# A nanobody interface on a TusA family sulfurtransferase

The target was a sulfurtransferase of the TusA family, a group of small sulfur-carrier proteins. The site covered an exposed β-strand, the helix beside it, and neighbouring strands and loops rich in charged residues.

Target sequence: MGEAGEGHGITHRLDVLGFNCPVPVAKTREALEELANGNVLEVLADDPETLQDMPLLIGRGPHALLEVNKEEGEIRFVIEVKA

Starting nanobody (VHH), 126 residues: QVQLVESGGGLVQPGGSLRLSCAASGSIFSLNRMGWYRQAPGKQRELVAHINSNGYTRYADSVKGRFTISRDNAKNTVYLQMNSLKPEDTAVYYCNEEERSPGLSVTLYKVNGDSWGQGTQVTVSS

The two are predicted to dock like this:
């Protein structure tokens, strides 16, 4: 019974569509603090400020930003959790 | 434990329409992210559409403009309205529920890759 993820082996999704700064980054920080090493988090956002803010958040910590993709106003981030 | 029952599939001609339903039980449906997937013979299961607890939707490129996902929280049901059907839409369609992660924000979901229902067959043939 197959993989439900959409590449990268997604284990969790954080859906912040419809939220504006600072909520998407704040919720991402909270999620990363609760997830375990090896978890892969997909974040779904539509606030364009996340394109700047999310890489800054991730770059300051141990987690890896695997993908950033923007299509039709939706922004997808894929983050590997590293403890 | 969530139980998901898909229905509404059938045989239609190209250009036709079908409406799929997925009834959910055993969880707090209004807080979960719901989705439709499909699997054609010999292919991997693929995402068709998702709808989050706030009503925001996401579609695969191959179905945008033709399919509409919706939810009725009072009936614990998610729907997929499929219009302008094509032979390449032929597949078994499954619904899936991504459960709210315990002890975390209502916007965080755990991907469920292991529990799938029987699905409903959609066949589009000329």

All structures and binding outcomes here were computational estimates, and none was measured. Numbering ran sequentially along each chain, without an antibody numbering scheme. Each mutant was built on and compared with the template, meaning the best design up to that point.

In the starting model, the nanobody's CDR3 lay along the target strand from Thr11 to Asp15, held by backbone hydrogen bonds. Side chains from all three CDRs met the target's Arg13, Asp15 and Leu17.

## The exposed strand and its flanks

T107I/N112A, both in CDR3, was predicted to be deleterious. Binder Thr107 had made a backbone hydrogen bond with target Asp15, while binder Asn112 only grazed target Ala4. The mutant could not be placed reliably on the target. Isoleucine retains the backbone groups needed for that bond, so the old contacts offered no clear explanation.

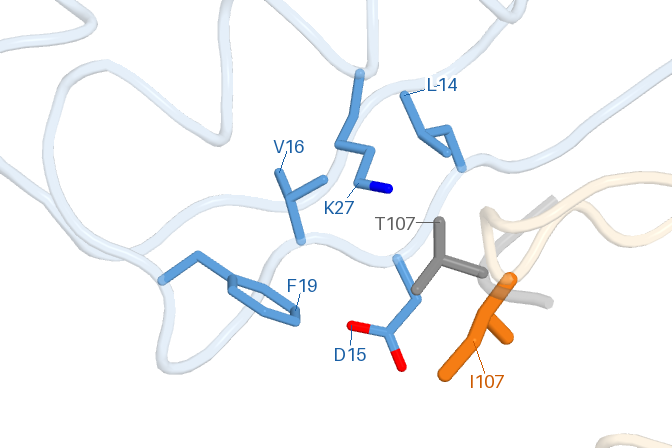
T107I near target Leu14, Asp15, Phe19 and Lys27, with the old side chain in gray, the new one in orange and target residues in blue. Throughout, dashed lines are the polar contacts of just the one model drawn; the description keeps to bonds found in a majority of the models.

The prediction for Y56V/D114H was deleterious. In CDR2, Tyr56 had rested against target Leu17, and in CDR3, Asp114 had brushed target Met1. No dependable binding arrangement emerged. Valine may have been too short to cover the leucine, although the two replacements could not be judged separately.

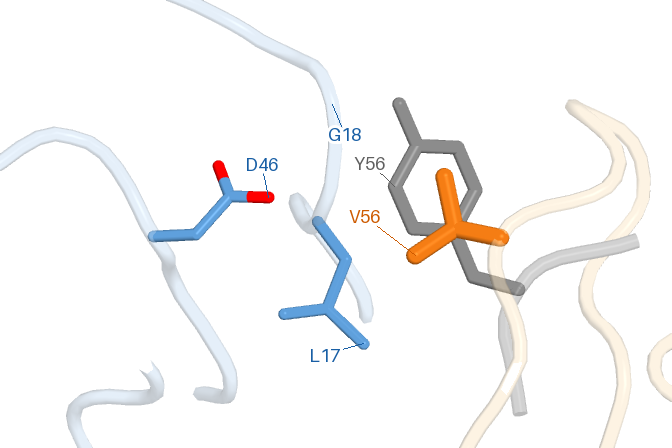
Y56V beside target Leu17, Gly18 and Asp46.

R33K, in CDR1, was predicted to be deleterious. Binder Arg33 had formed a salt bridge with target Asp15 while lying against target Arg13, despite their like charges. With lysine, the model found no convincing pose. Positive charge alone was apparently insufficient, perhaps because arginine's flat guanidinium group can stack on another arginine while hydrogen bonding to a carboxylate.

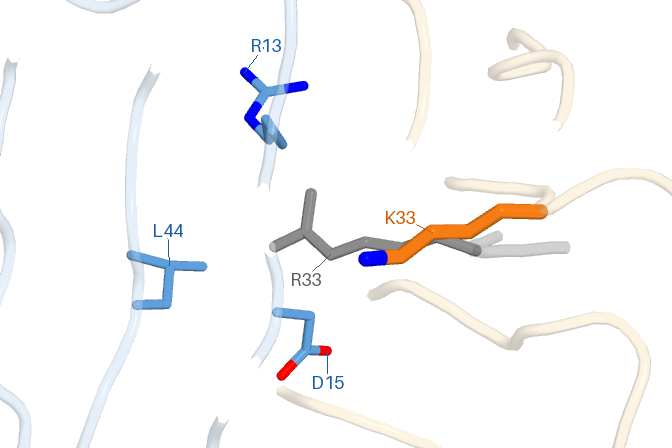
R33K with target Arg13, Asp15 and Leu44.

For V111I in CDR3, the predicted effect was deleterious. Binder Val111 had nestled against target Ala4 and the stretch from Ile10 to Arg13, with a backbone hydrogen bond to Thr11. The mutant's placement was uncertain. One possible reading was that this arrangement left little room for an extra carbon.

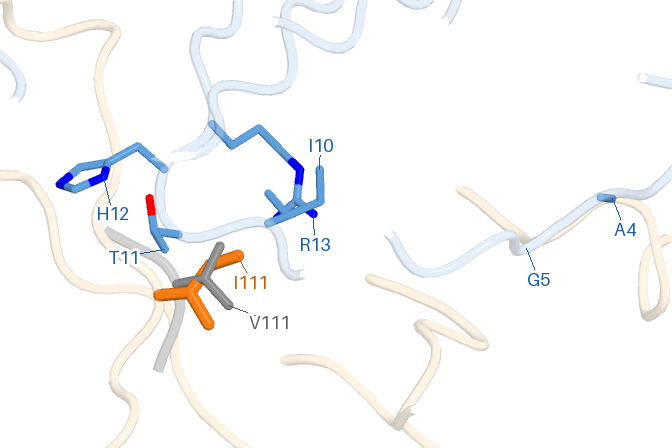
V111I among target Ala4, Ile10, Thr11, His12 and Arg13.

R33M/N52L, spanning CDR1 and CDR2, was predicted to be deleterious. Both original side chains had engaged target Asp15, Arg33 by a salt bridge and Asn52 by a hydrogen bond. Methionine and leucine could supply neither, and no reliable complex was obtained. Leaving that carboxylate without its polar partners was a plausible cause.

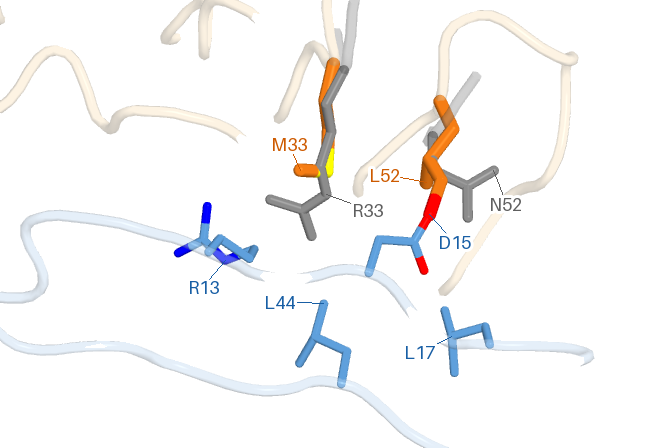
R33M/N52L around target Arg13, Asp15, Leu17 and Leu44.

The CDR3 pair L108K/N112E came out as neutral in the prediction. Binder Leu108 had sat against target Leu14 and Ala31, whereas Lys108 only skimmed target Thr11 and His12. Binder Glu112 held no lasting contact, losing the asparagine's faint touch on target Ala4. The nanobody bound in a different pose, so the result did not show that lysine suited the original hydrophobic patch. The template stayed unchanged.

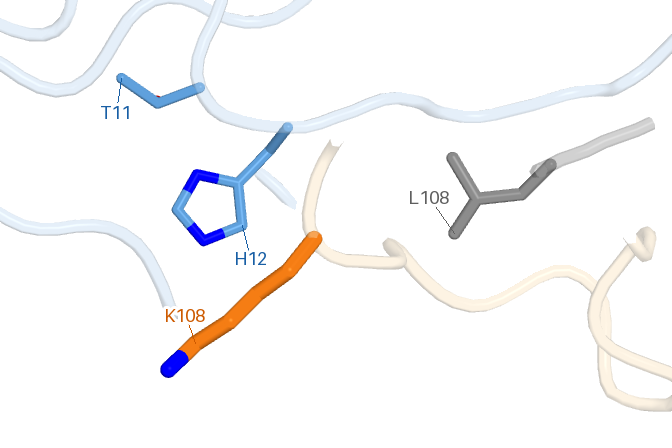
L108K near target Thr11 and His12, with the old binder superimposed on the new pose.

N52K/E98W was predicted to have a deleterious effect. In CDR2, Asn52 had hydrogen bonded to target Asp15, and in CDR3, Glu98 had formed a salt bridge with target Arg13. The mutant had no trustworthy pose. Exchanging an acid for a bulky indole while adding a lysine may have upset the charge balance around the target arginine.

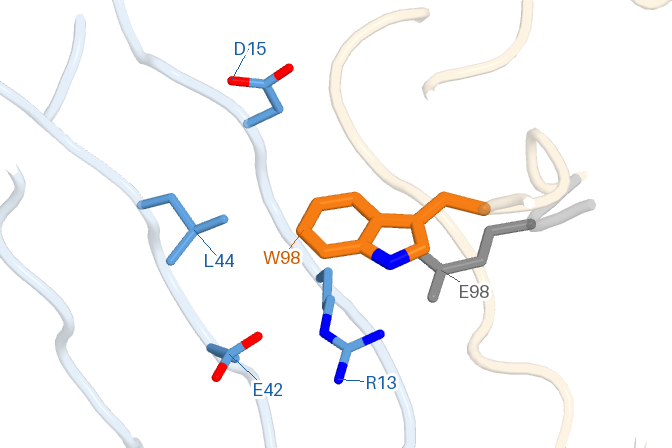
E98W facing target Arg13, Asp15, Glu42 and Leu44.

## CDR2 and the base of CDR3

Y59H/N96W was predicted to be beneficial and became the template. In CDR2, Tyr59 had made no persistent contact, but His59 hydrogen bonded to target Glu72 through both backbone and side chain. Position 96, at the base of CDR3, lacked a stable target contact before and after.

The pose also shifted. Binder Arg33 gained a salt bridge with target Glu42, binder Asn52 moved from target Asp15 to Glu74, and binder Tyr56 gained a hydrogen bond to target Asp46. Contacts from binder Leu47 to target Glu6 and from binder Leu104 to target Glu34 disappeared. Closer engagement of the target's acidic residues may have explained the gain, but neither replacement could be credited alone.

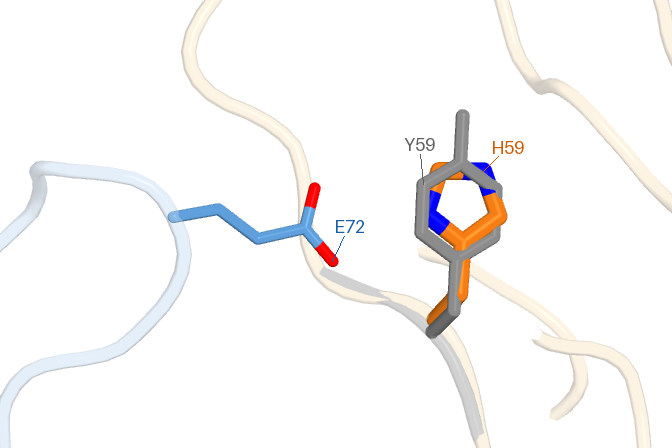
Y59H at target Glu72, with the old binder superimposed on the new pose.

A strongly deleterious effect was predicted for R58A/Y109G. In this template, CDR2 Arg58 formed salt bridges with target Glu71 and Glu74, hydrogen bonded to Asn69 and the Glu74 backbone, and leaned against Arg76. CDR3 Tyr109 paired with the backbone of target Arg13 and lay against that residue. Removing both large side chains left no credible pose, probably because two separate parts of the interface lost support together.

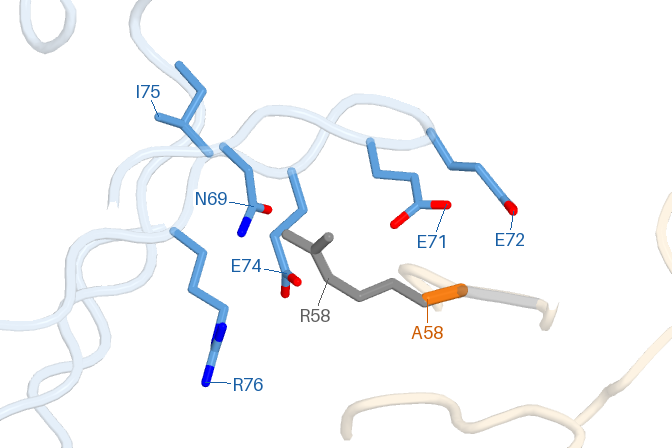
R58A near target Asn69, Glu71, Glu74 and Arg76, with the mutant superimposed on the earlier design's pose.

D114T, in CDR3, was predicted to be strongly deleterious. Binder Asp114 had only grazed target Glu3, and threonine made no lasting contact. The pose shifted nonetheless: binder Arg33 and Asn52 turned toward target Asp15 and lost their bonds to Glu42 and Glu74. The local contacts did not explain so large an effect, though the aspartate may have helped shape the loop.

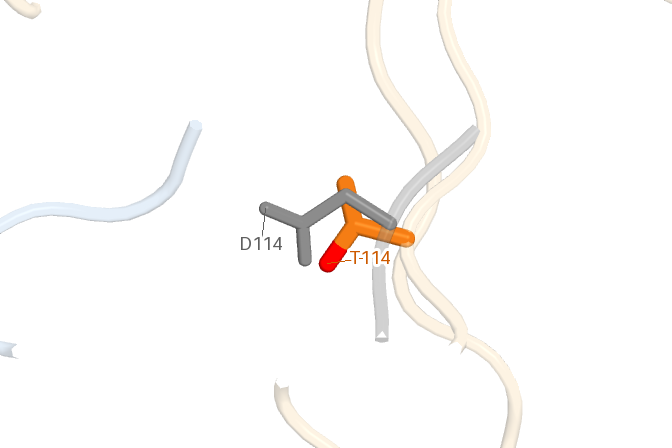
D114T with the old binder superimposed on the new pose and no target residue close enough to draw.

## CDR3 along the strand and helix

T107G was predicted to be neutral and was not retained. Binder Gly107 kept the backbone hydrogen bond with target Asp15. Elsewhere, binder Ser105 gained a hydrogen bond to target Glu34, while binder Tyr109 lost its packing against target Arg13. Position 107 therefore seemed to contribute mainly through its backbone.

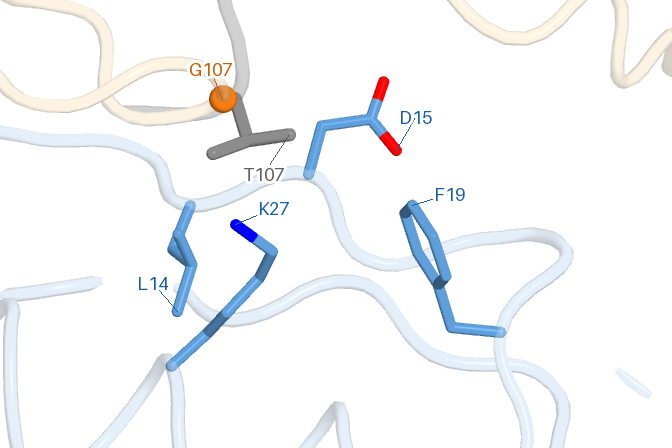
T107G beside target Leu14, Asp15, Phe19 and Lys27.

W96N/T107I, which restored the original residue at 96, gave a deleterious prediction. Position 96 still had no stable target contact. Binder Ile107 lost the backbone bond to target Asp15 and only skimmed Arg13 to Asp15. In the shifted pose, binder Asn52 returned from target Glu74 to Asp15, and binder Arg33 lost target Glu42. Either replacement could have caused the movement.

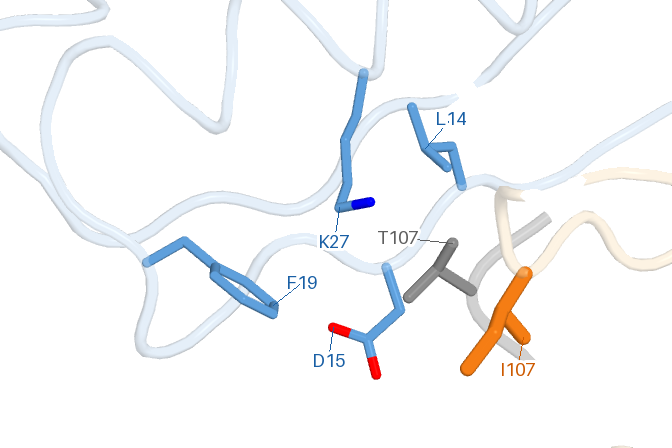
T107I in the W96N/T107I mutant, with target Leu14, Asp15, Phe19 and Lys27.

The predicted outcome of R58F/L108F was deleterious. CDR3 Phe108 kept the leucine's contacts with target Leu14 and Ala31 and also reached His12, Glu34 and Leu35. CDR2 Phe58, however, merely brushed target Glu71, without the arginine's salt bridges and hydrogen bonds. That polar loss probably outweighed any added packing, although the phenylalanine at 108 was never tested alone.

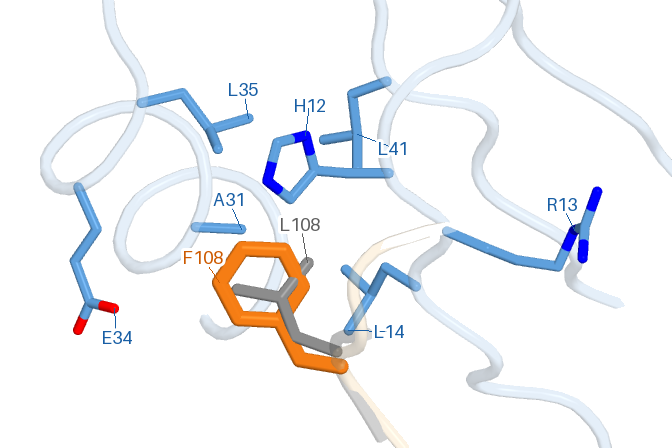
L108F against target His12, Leu14, Ala31, Glu34 and Leu35.

H59Y/T107I, which restored the original residue at 59, was predicted to be deleterious. Binder Tyr59 made a backbone hydrogen bond to target Glu71 in place of the histidine's bonds to Glu72. Binder Ile107 kept its backbone bond with target Asp15 and settled against Leu14 and Lys27. Losing the Glu72 bonds was a plausible cost, but every mutant carrying T107I had fared poorly, so the cause remained ambiguous.

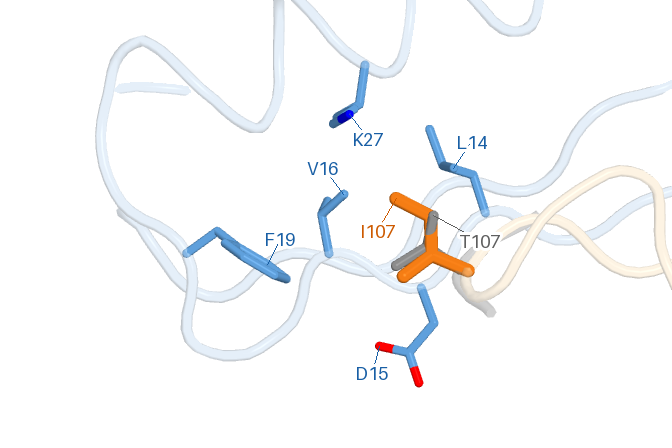
T107I in the H59Y/T107I mutant, with target Leu14, Asp15, Val16, Phe19 and Lys27.

For L104R, the prediction was deleterious. Binder Leu104 had lightly touched target His12 and Leu35, while arginine found no lasting partner. As the pose shifted, binder Thr57 gained a backbone hydrogen bond to target Glu72, but binder Arg58 lost its salt bridge with target Glu71. The replacement may thus have acted indirectly, on the far side of the interface.

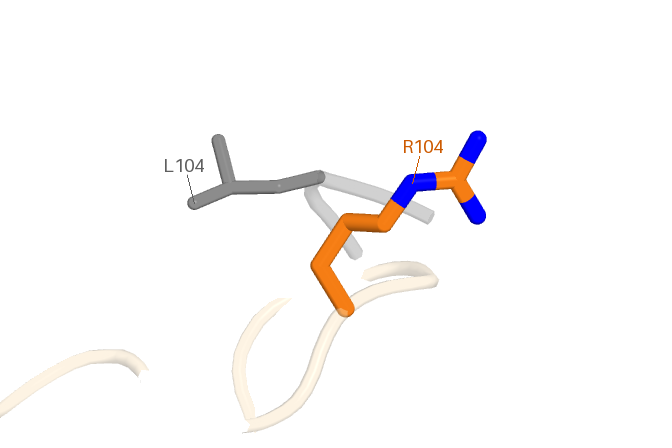
L104R with the old binder superimposed on the new pose and no target residue within drawing distance.

V111I, now made alongside Y59H/N96W, was predicted to be strongly beneficial and joined the template. Like valine, binder Ile111 made a backbone hydrogen bond with target Thr11 and lay against Thr11, His12 and Arg13. The unchanged partners did not explain the size of the gain. The same replacement had been deleterious in the starting design, where Val111 also met target Ala4 and Ile10, so the shifted pose may have given the larger side chain room to fit.

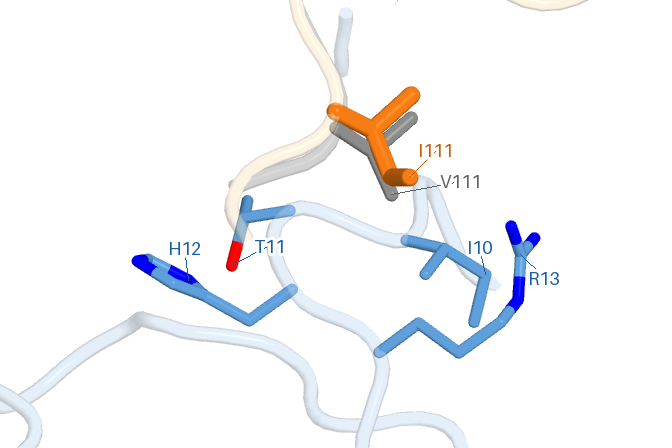
V111I alongside target Ile10, Thr11, His12 and Arg13.

## The CDR2 loop and the middle of CDR3

Y56L was predicted to be strongly deleterious. Binder Tyr56 had spanned target Leu17, Asp46, Gly73 and Glu74, with a hydrogen bond to Asp46. Leucine still touched Leu17 and Glu74 but lost the others, and nearby binder Arg58 lost its salt bridge with target Glu71. Hydrophobic contact alone appeared insufficient here.

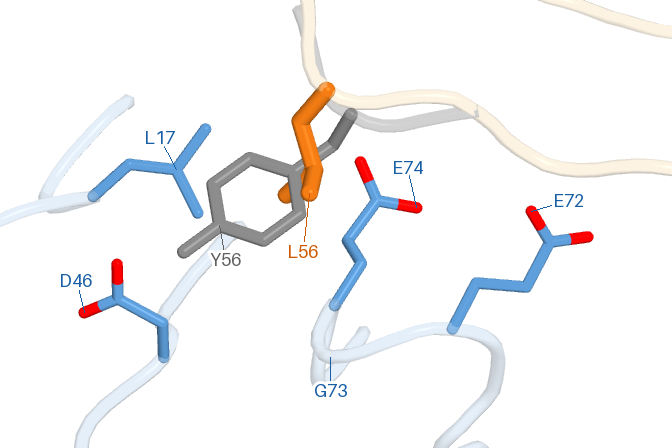
Y56L among target Leu17, Asp46, Gly73 and Glu74.

Y56Q drew a strongly deleterious prediction. Of the tyrosine's target partners, glutamine retained only Leu17, and binder Arg58 lost its hydrogen bond to the backbone of target Glu74. Although glutamine can donate hydrogen bonds, it made none to target Asp46. Together with the leucine result, this suggested that the site needed tyrosine's broad ring and the reach of its hydroxyl.

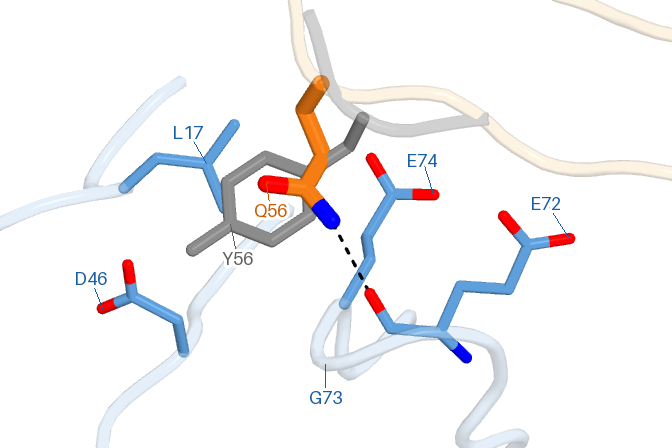
Y56Q among target Leu17, Asp46, Gly73 and Glu74.

L108V/Y109E was predicted to be strongly deleterious. Binder Leu108 had covered target Leu14 and Ala31, and binder Tyr109 had lain against target Arg13 with both backbone and side-chain hydrogen bonds. The mutant could not be positioned with confidence. Glutamate might have been expected to attract the arginine, but any such benefit apparently failed to offset losing the ring and shortening the neighbouring side chain.

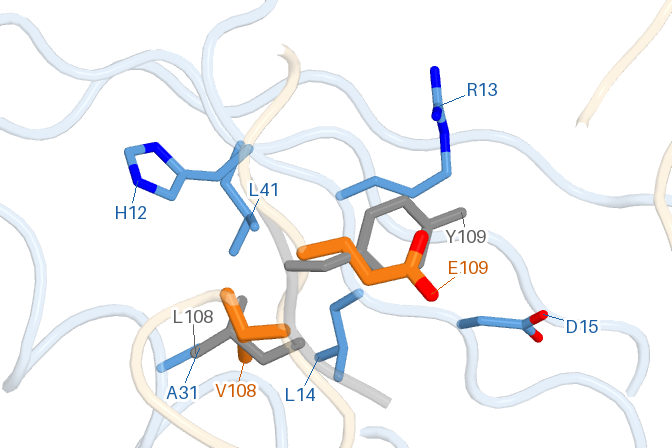
L108V/Y109E near target Arg13, Leu14, Asp15 and Ala31.

## The interface as a whole

The best design carried Y59H/N96W/V111I. It was predicted to bind far better than the starting nanobody, with a confidently modelled interface.

Final sequence: QVQLVESGGGLVQPGGSLRLSCAASGSIFSLNRMGWYRQAPGKQRELVAHINSNGYTRHADSVKGRFTISRDNAKNTVYLQMNSLKPEDTAVYYCWEEERSPGLSVTLYKINGDSWGQGTQVTVSS

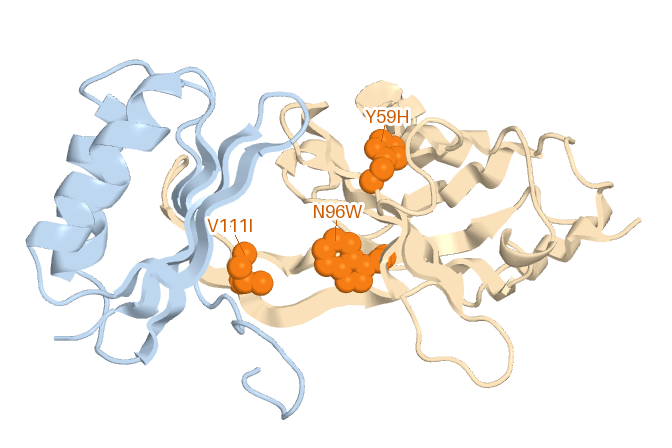
The final complex, with the target in pale blue, the binder in pale orange and side chains that differ from the start as orange spheres.

The predictions favored a CDR3 paired with the target's exposed strand, through the backbones of binder positions 107, 109 and 111 to target Asp15, Arg13 and Thr11. Threonine or glycine served at 107. The best design used leucine at 108 for the hydrophobic patch of target Leu14 and Ala31, and Tyr109 and Glu98 for target Arg13. Isoleucine was preferred at 111, but only with His59 and Trp96 present.

On the target's acidic side, the models favored hydrogen-bond donors and positive charge: binder Arg33 for Glu42, Asn52 for Glu74, Arg58 for Glu71 and Glu74, and His59 for Glu72. Tyrosine at 56 bridged target Leu17 and Asp46, with the clearest support from single replacements. His59 and Trp96 were supported only as a pair.

The predictions argued against smaller side chains at 56, lysine at 33 in the starting pose, and combinations that removed Arg58 or Tyr109 or introduced Ile107. They also disfavored L104R and D114T, showing that residues with little direct contact could still affect the modelled pose.